The target is a YybH family protein from an unclassified Sphingobium.

Target sequence: MSANMPAEPATKAQVAVAHQIDRYIASINSGDVEAAKMLWNDSDDITFINTSGIHKGWPAINRTVHSFFRDKFITRDLRLVASPAIQVFGNTVIVEFMWDFDGVMTNGKELHTRGGRESQVYVRTSRRDWRLVHAHYSLQPPLVTPQS

Starting minibinder sequence: VTVERGEPHPLTPAERRELRRLLRRIQRLKARAPRDGAAAREYERLLEVLADRLTQLGVDFDPDEIPFVIGQVGASEEDTDRLVDFFSPN

Computed backbone of the complex, before any changes:
């Protein structure tokens, strides 16, 4: 990533990053780890925060996210709940979206996750290329109910 | 692994109740862990206890799956019941 690269026009960056979000979702659903690798920036500093921890660098992210979804699920259906919010800051883009996931694990058990809340950060790494550098998701907590 | 794998079997009502109690405690610790280091350590320890117990019960799960599955389900009593069903053999 070069500090000398001129900023991308906001509309063009929004369209490009929206496409990358679609590719990310497709890579999870297909279990295509090589496609997923190409979305991430080629850097030791990329990070993913999920419910199991903070994972830094491609080997850790791949093991805990991409290869995990490929290897532990027979079926995978990750989908957006609504259009992502996309904010452009020159050559950096912040994305927020909500998702639902349905899958069948290799032991036949079904997992149904609702209320996923995710942010992603993309940077422009070359003239035509936007790369994922950070992702973070949590689940929307249930409403607090008095309970003993 | 410090525990031996048991034979797969349908869980007895007593085994299901034991599993439910353990999962309920794990869910409560999960909720406290971000603000309480002792709760976070106990949470991690109870995940290991769960993995060991599932192995003893003959349940077919990889230990790497446990934190993921618990993290993907909410913390309500209904969610605890879903976790019991999820970890129980059919």
């Amino acid at each position: 990533m070069s500090a000398n690269m001129p900023a991308e026009p906001a509309t063009k960056a929004q369209v490009a990053v929206a496409h990358q979000i679609d590719r990310y979702i497709a890579s999870i659903n297909s279990g295509d780890v090589e496609a997923a690798k190409m979305l991430w920036n080629d850097s030791d500093d990329i990070t993913f925060i999920n419910t199991s921890g903070i994972h830094k660098g491609w080997p850790a992210i791949n093991r805990t996210v991409h290869s995990f979804f490929r290897d532990k699920f027979i079926t995978r259906d990750l989908r957006l709940v609504a259009s992502p919010a996309i904010q452009v800051f020159g050559n950096t883009v912040i994305v927020e979206f909500m998702w639902d996931f349905d899958g069948v694990m290799t032991n036949g058990k079904e997992l149904h996750t609702r209320g996923g809340r995710e942010s992603q950060v993309y940077v422009r790494t070359s003239r035509r290329d936007w790369r994922l550098v950070h992702a973070h998701y949590s689940l929307q907590p249930p409403l607090v109910t008095p309970q003993s | 692994v410090t525990v031996e794998r048991g034979e797969p079997h349908p869980l007895t009502p007593a085994e299901r109740r034991e599993l439910r109690r353990l999962l309920r405690r794990i869910q409560r610790l999960k909720a406290r862990a971000p603000r309480d280091g002792a709760a976070a350590r106990e949470y991690e320890r109870l995940l290991e206890v769960l993995a060991d117990r599932l192995t003893q019960l003959g349940v077919d799960f990889d230990p790497d799956e446990i934190p993921f599955v618990i993290g993907q389900v909410g913390a309500s009593e209904e969610d605890t019941d879903r976790l019991v069903d999820f970890f129980s053999p059919n």

Every structure and every change in binding here is a computed prediction, not a measurement.

We begin with two swaps in the binder, E65Q and P89R. E65, on helix 3, rests against the target's F68, K72 and M105, while loop residue P89 grazes target K109. The pair is predicted to bind worse, so the starting design remains our reference, the best so far. The variant cannot be placed reliably, but losing a negative charge near target K72 may matter.

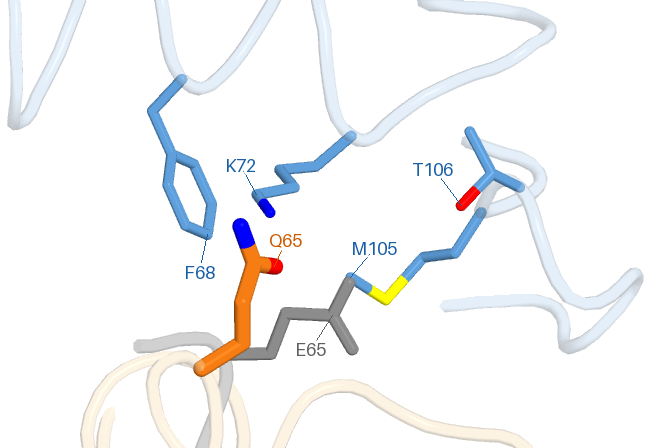
E65Q overlaid on the earlier pose, with the old side chain gray, the new one orange, and target F68, K72, M105 and T106 blue. Only one of the repeated predictions is pictured each time, with dashes for its possible hydrogen bonds; a bond that most other predictions lack is treated as absent in the text.

Round two tries V73Y and D85W. The binder's V73, in a loop, brushes target L111 and L139, and D85, on helix 4, makes a backbone hydrogen bond to target K109. Predicted binding is about the same, and we keep neither swap. The tyrosine only skims L111, while the tryptophan keeps the bond and leans on K109, apparently to little effect.

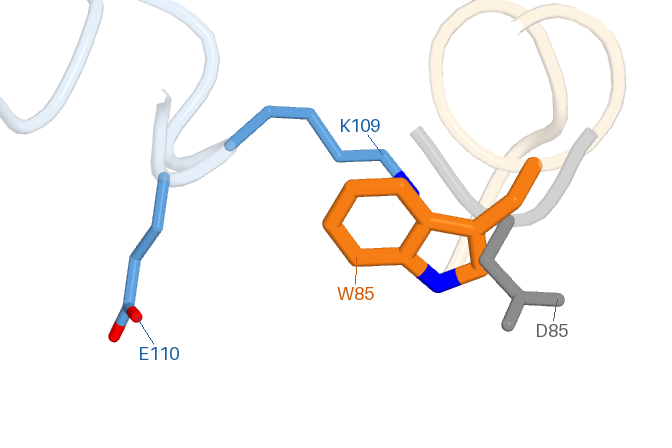
D85W beside target K109 and E110.

Next come F68G and V69L, both on helix 3. The binder's F68 nestles among target F68, F69, F73 and L111, and its V69 touches target M105. This is computed to be unfavorable. No trustworthy pose emerges, though glycine would presumably leave that aromatic patch uncovered.

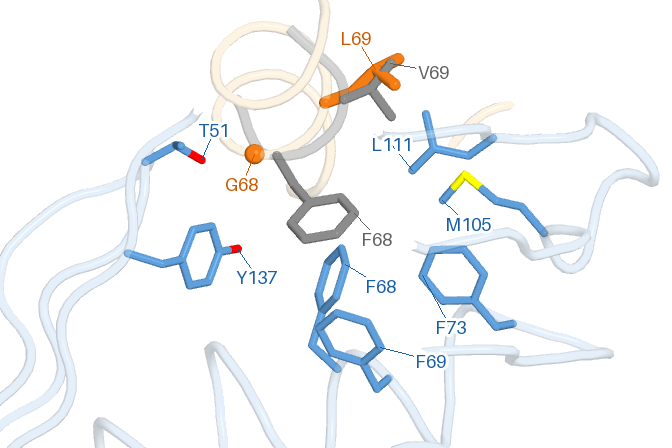
F68G and V69L overlaid on the earlier pose, with target F68, F69, F73, M105 and L111.

Round four pairs R28S with F86Y. R28, on helix 1, has no lasting contact, while F86, on helix 4, lies against target M105 and K109. The result is a predicted loss. Without a dependable pose, we can only suspect that the added hydroxyl suits this greasy spot poorly.

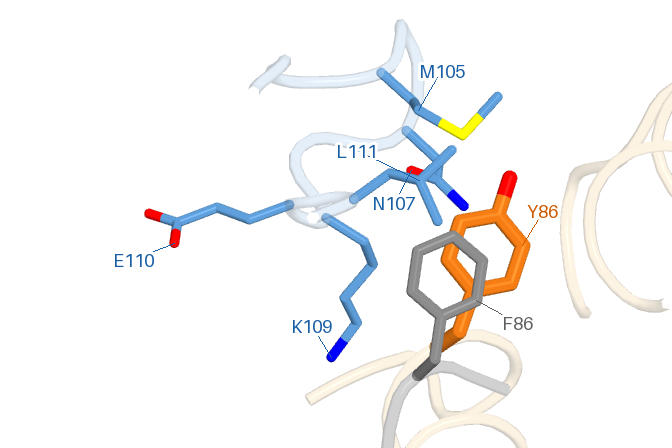
F86Y near target M105, K109 and L111.

Now consider Q72M with V73Y. The binder's Q72, on helix 3, touches target L111 and Y137 and hydrogen-bonds to T113 and Y137, while its V73 lightly meets target L111 and L139. This design is expected to be a much stronger binder and becomes the reference. Methionine keeps the backbone bond to T113 and settles against target W99, L111, T113 and Y137. Tyrosine lies along target L111 and H112, bonding to the H112 backbone, and binder A75 now reaches target P142. A flexible, nonpolar chain plausibly suits this hydrophobic pocket better than an amide. V73Y brought no evident benefit in round two, so methionine may drive the gain, or the two may cooperate.

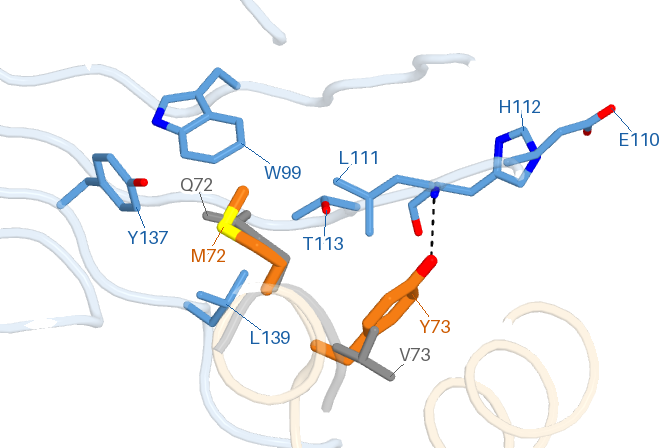
Q72M and V73Y with target W99, L111, H112, T113 and Y137.

Round six brings E65R and A75V. In the reference, E65 forms a salt bridge with target K72 and touches M105, and loop residue A75 sits on target P142. The swaps are predicted to be very harmful, and no reliable pose results. Arginine could repel the lysine, and valine could crowd the proline.

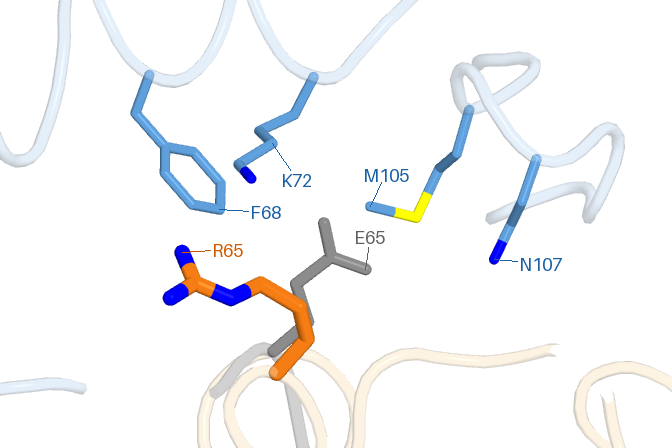
E65R overlaid on the earlier pose, near target F68, K72 and M105.

What about Y73M and F86W? The binder's Y73 holds target L111 and H112, and its F86 contacts target M105, K109, E110 and L111, with a backbone bond to K109. We get a predicted loss. Methionine keeps only L111, and tryptophan gives up E110, L111 and the bond. The larger ring may fit less well, although either swap could be responsible.

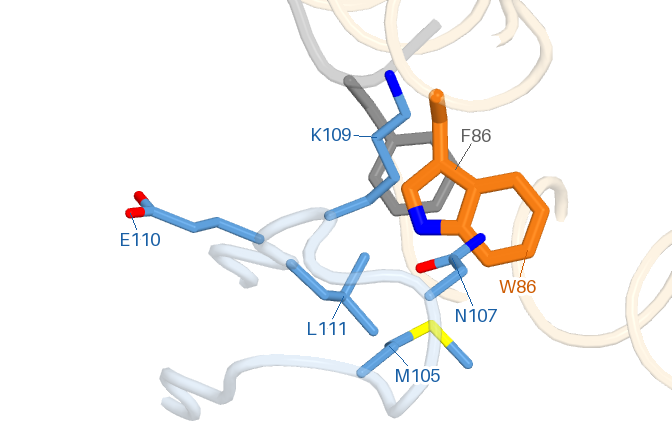
F86W with target M105, K109, E110 and L111.

In round eight, E65M replaces the salt-bridge partner of target K72, and Y73G replaces the ring on target L111 and H112. The combination is computed to be unfavorable. Methionine touches target F68, K72, F73 and M105, but glycine holds nothing. The binder shifts, and its M72 loses target Y137 and the bond to T113. The new packing seemingly cannot repay those losses.

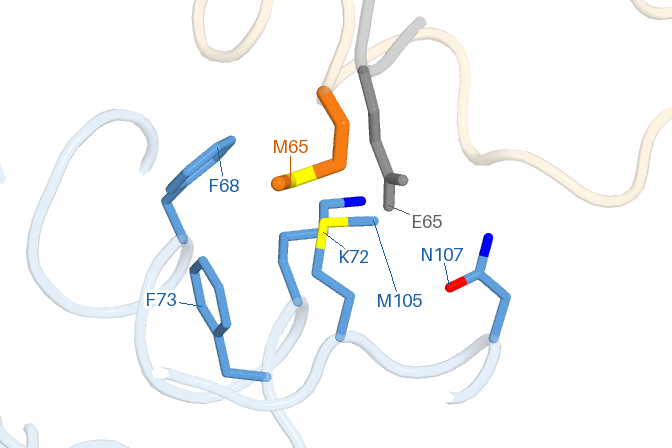
E65M among target F68, K72, F73 and M105.

Round nine alters two loops with P34W and A75G. P34 has no regular partner, and A75 rests on target P142. Here we see a large predicted gain, and both swaps enter the reference. The tryptophan stays out of contact, but glycine forms a backbone-to-backbone hydrogen bond with target Q140, perhaps because its flexibility lets the chains approach. Elsewhere, binder D60 and E65 gain bonds to target K109 and N107 respectively, while binder D62 loses its salt bridge to target K72.

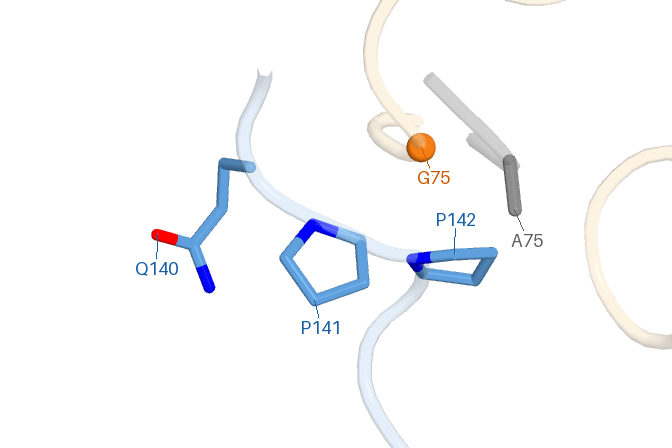
A75G beside target Q140, P141 and P142.

Then we have G71A and R82K. G71, on helix 3, skims target T51 and L139, and R82, on helix 4, lies against target R114 despite their like charges. This variant is expected to be a weaker binder. Alanine meets T51 and lysine bonds to the backbone of target H112, but binder G75 loses its bond to target Q140. That may outweigh both additions.

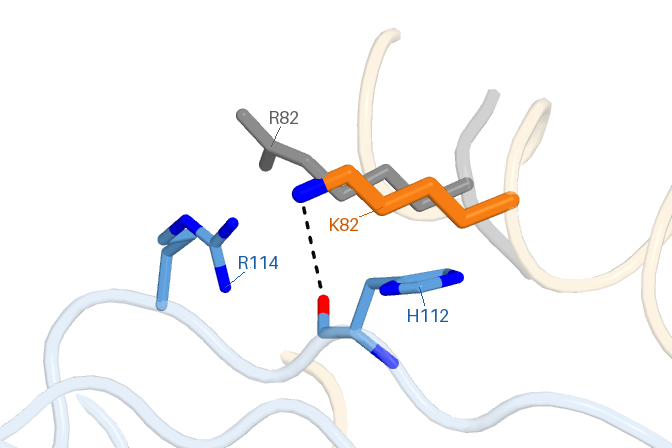
R82K near target H112 and R114.

Round eleven moves to helix 1 with R24Y and Q27S, where both original residues just reach target P142. The pair is predicted to be harmful. Neither replacement keeps a stable contact, and the bond to target Q140 disappears again, suggesting that peripheral changes can disturb the binder's G75 loop.

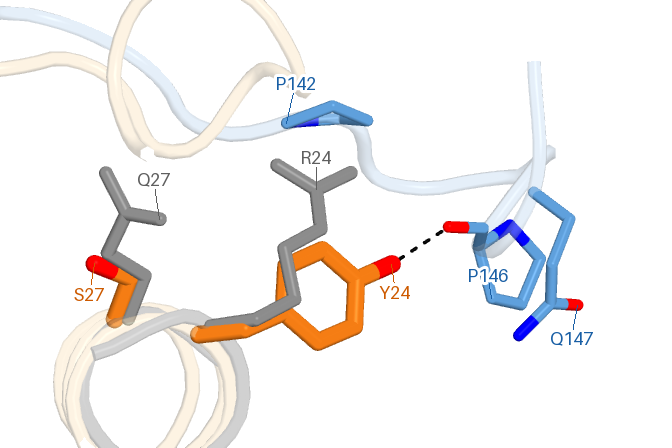
R24Y and Q27S with target P142, P146 and Q147.

Round twelve combines K30T and Y73D. K30, on helix 1, has no consistent contact, whereas Y73 engages target L111 and H112. The design is predicted to bind far worse. Its pose is uncertain, but a short, charged aspartate is probably a poor substitute for a ring beside leucine.

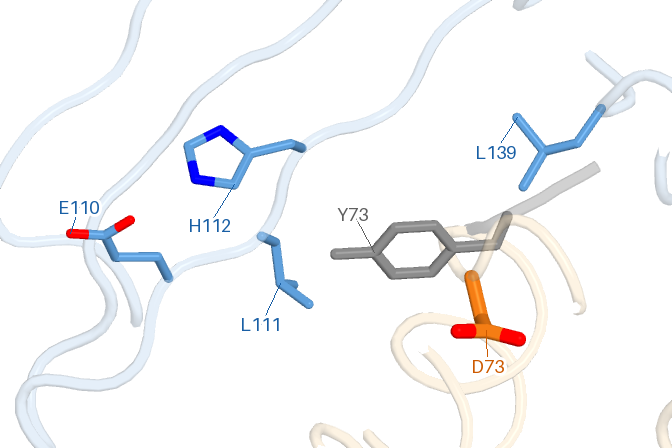
Y73D near target L111, H112 and L139.

With V3R and Y73I, we change a loop residue that has no target partner, along with that same tyrosine on target L111 and H112. The predicted loss is large. Arginine finds no partner either, isoleucine holds only L111, and the binder shifts, giving up bonds to target K109, N107 and Q140 while making others. Hydrophobicity alone seems insufficient at binder position 73.

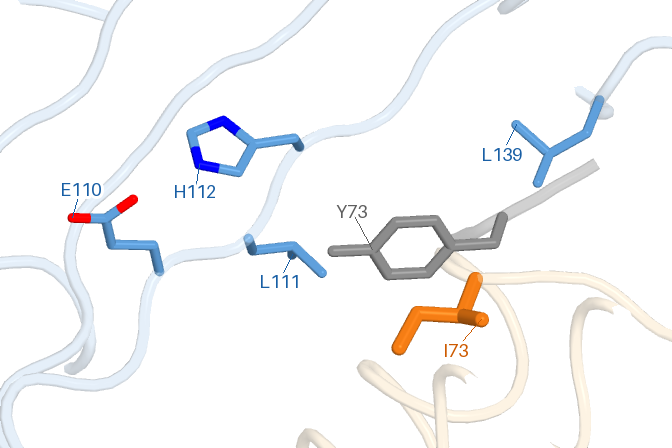
Y73I beside target L111, H112 and L139.

Round fourteen puts R82Y and F86L on helix 4. R82 adjoins target R114, and F86 spans target M105, K109, E110 and L111. This is computed to be strongly unfavorable. Tyrosine bonds to the E110 backbone, but leucine touches only K109, and the pose moves, taking binder M72 off target L111. Leucine may be too small to cover the ring's site.

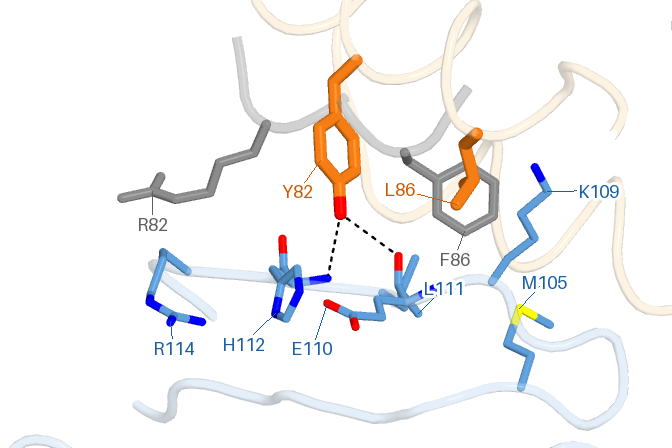
F86L and R82Y with target M105, K109, E110, L111 and R114.

Next are E48R on helix 2 and P67D on helix 3, where neither original residue steadily touches the target. Together they are predicted to be helpful, and both join the reference. Arginine makes no contact, while aspartate hydrogen-bonds to target S52. As the pose adjusts, binder K30 bonds to the backbone of target T51, binder F61 meets target M105, and binder D60 switches from target K109 to N107. The binder's E65 and M72 each lose a bond. The new polar contact is a plausible cause, as is removing proline from a helix.

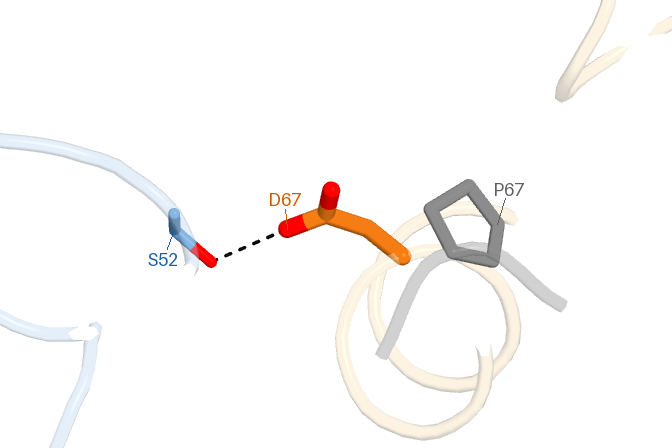
P67D beside target S52.

Round sixteen tries E65A and F68M. E65 now lies against target K72 and M105, and the binder's F68 sits among target F68, F69, F73 and L111. We expect a much weaker binder from this pair. Each replacement touches only target F68, and binder F61 comes away from the target. Trimming both side chains probably leaves this surface underfilled.

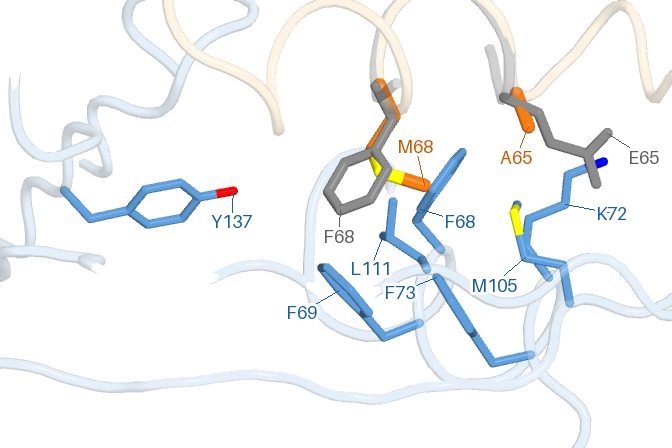
F68M and E65A with target F68, F69, K72, F73 and M105.

F68M returns, at the same aromatic patch, alongside D60F, at a loop position whose backbone bonds to target N107. The variant is predicted to bind worse. That bond survives, and methionine reaches target F68, F73, M105 and L111 but misses F69, while binder V69 loses M105. A flat ring likely fits this cluster better than a flexible chain.

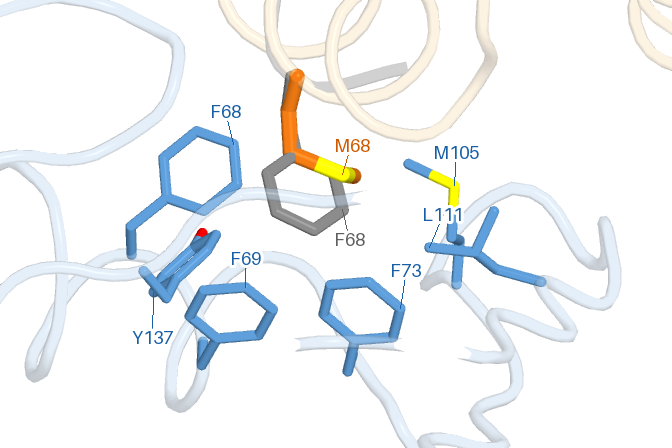
F68M among target F68, F69, F73, M105 and L111.

Round eighteen makes D67N and F86W. D67 bonds to target S52, and F86 lies on target M105, K109 and L111. The outcome is a large predicted loss. Asparagine touches S52 without bonding, tryptophan loses L111, and binder F61 and V69 both leave M105. The charged acceptor and the smaller ring may each fit better, but we cannot separate their effects.

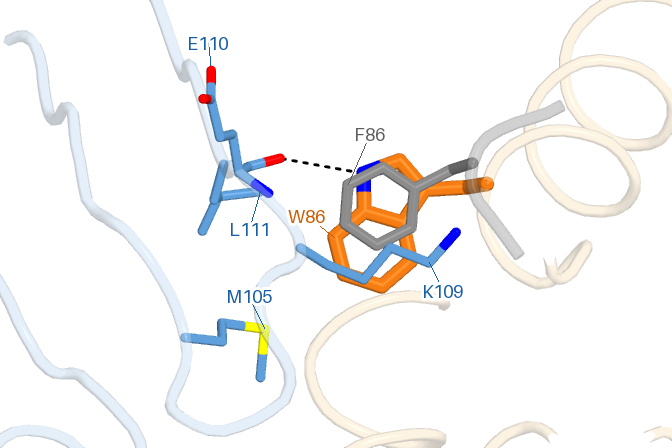
F86W beside target M105, K109, E110 and L111.

The best design overall is the reference from round fifteen. It carries P34W, E48R, P67D, Q72M, V73Y and A75G, and is predicted to bind far better than the start.

Final sequence: VTVERGEPHPLTPAERRELRRLLRRIQRLKARAWRDGAAAREYERLLRVLADRLTQLGVDFDPDEIDFVIGMYGGSEEDTDRLVDFFSPN

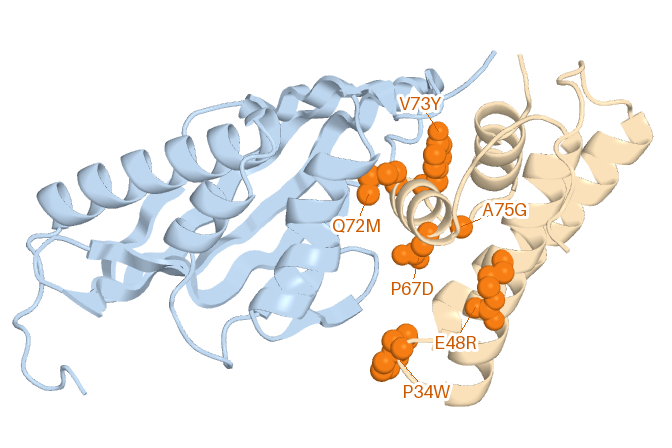
The final complex, with the target pale blue, the binder pale orange, and side chains that differ from the start as orange spheres.

So what does this target want? The predictions favor a hydrophobic center on the binder: phenylalanine at 68 against the target's aromatic cluster, methionine at 72 against target T113, Y137 and L139, and phenylalanine at 86 against target M105, K109 and L111. Binder F61 and V69 add cover over M105. Around that center, they favor acidic residues at binder positions 62 and 65 near target K72, aspartate at 67 for target S52, and hydrogen bonds involving backbone atoms at target T51, N107 and K109. Tyrosine at binder position 73 and glycine at 75 also belong to the favored designs, although their earlier contacts are not steady in the final pose.

Because the swaps came in pairs, lessons about single positions remain inferences. With that caution, the predictions argue against replacing the binder's rings at 68 and 73, changing the size or polarity of its F86, or removing the negative charge at 65 or 67. They also warn that a new contact can come at the cost of others elsewhere.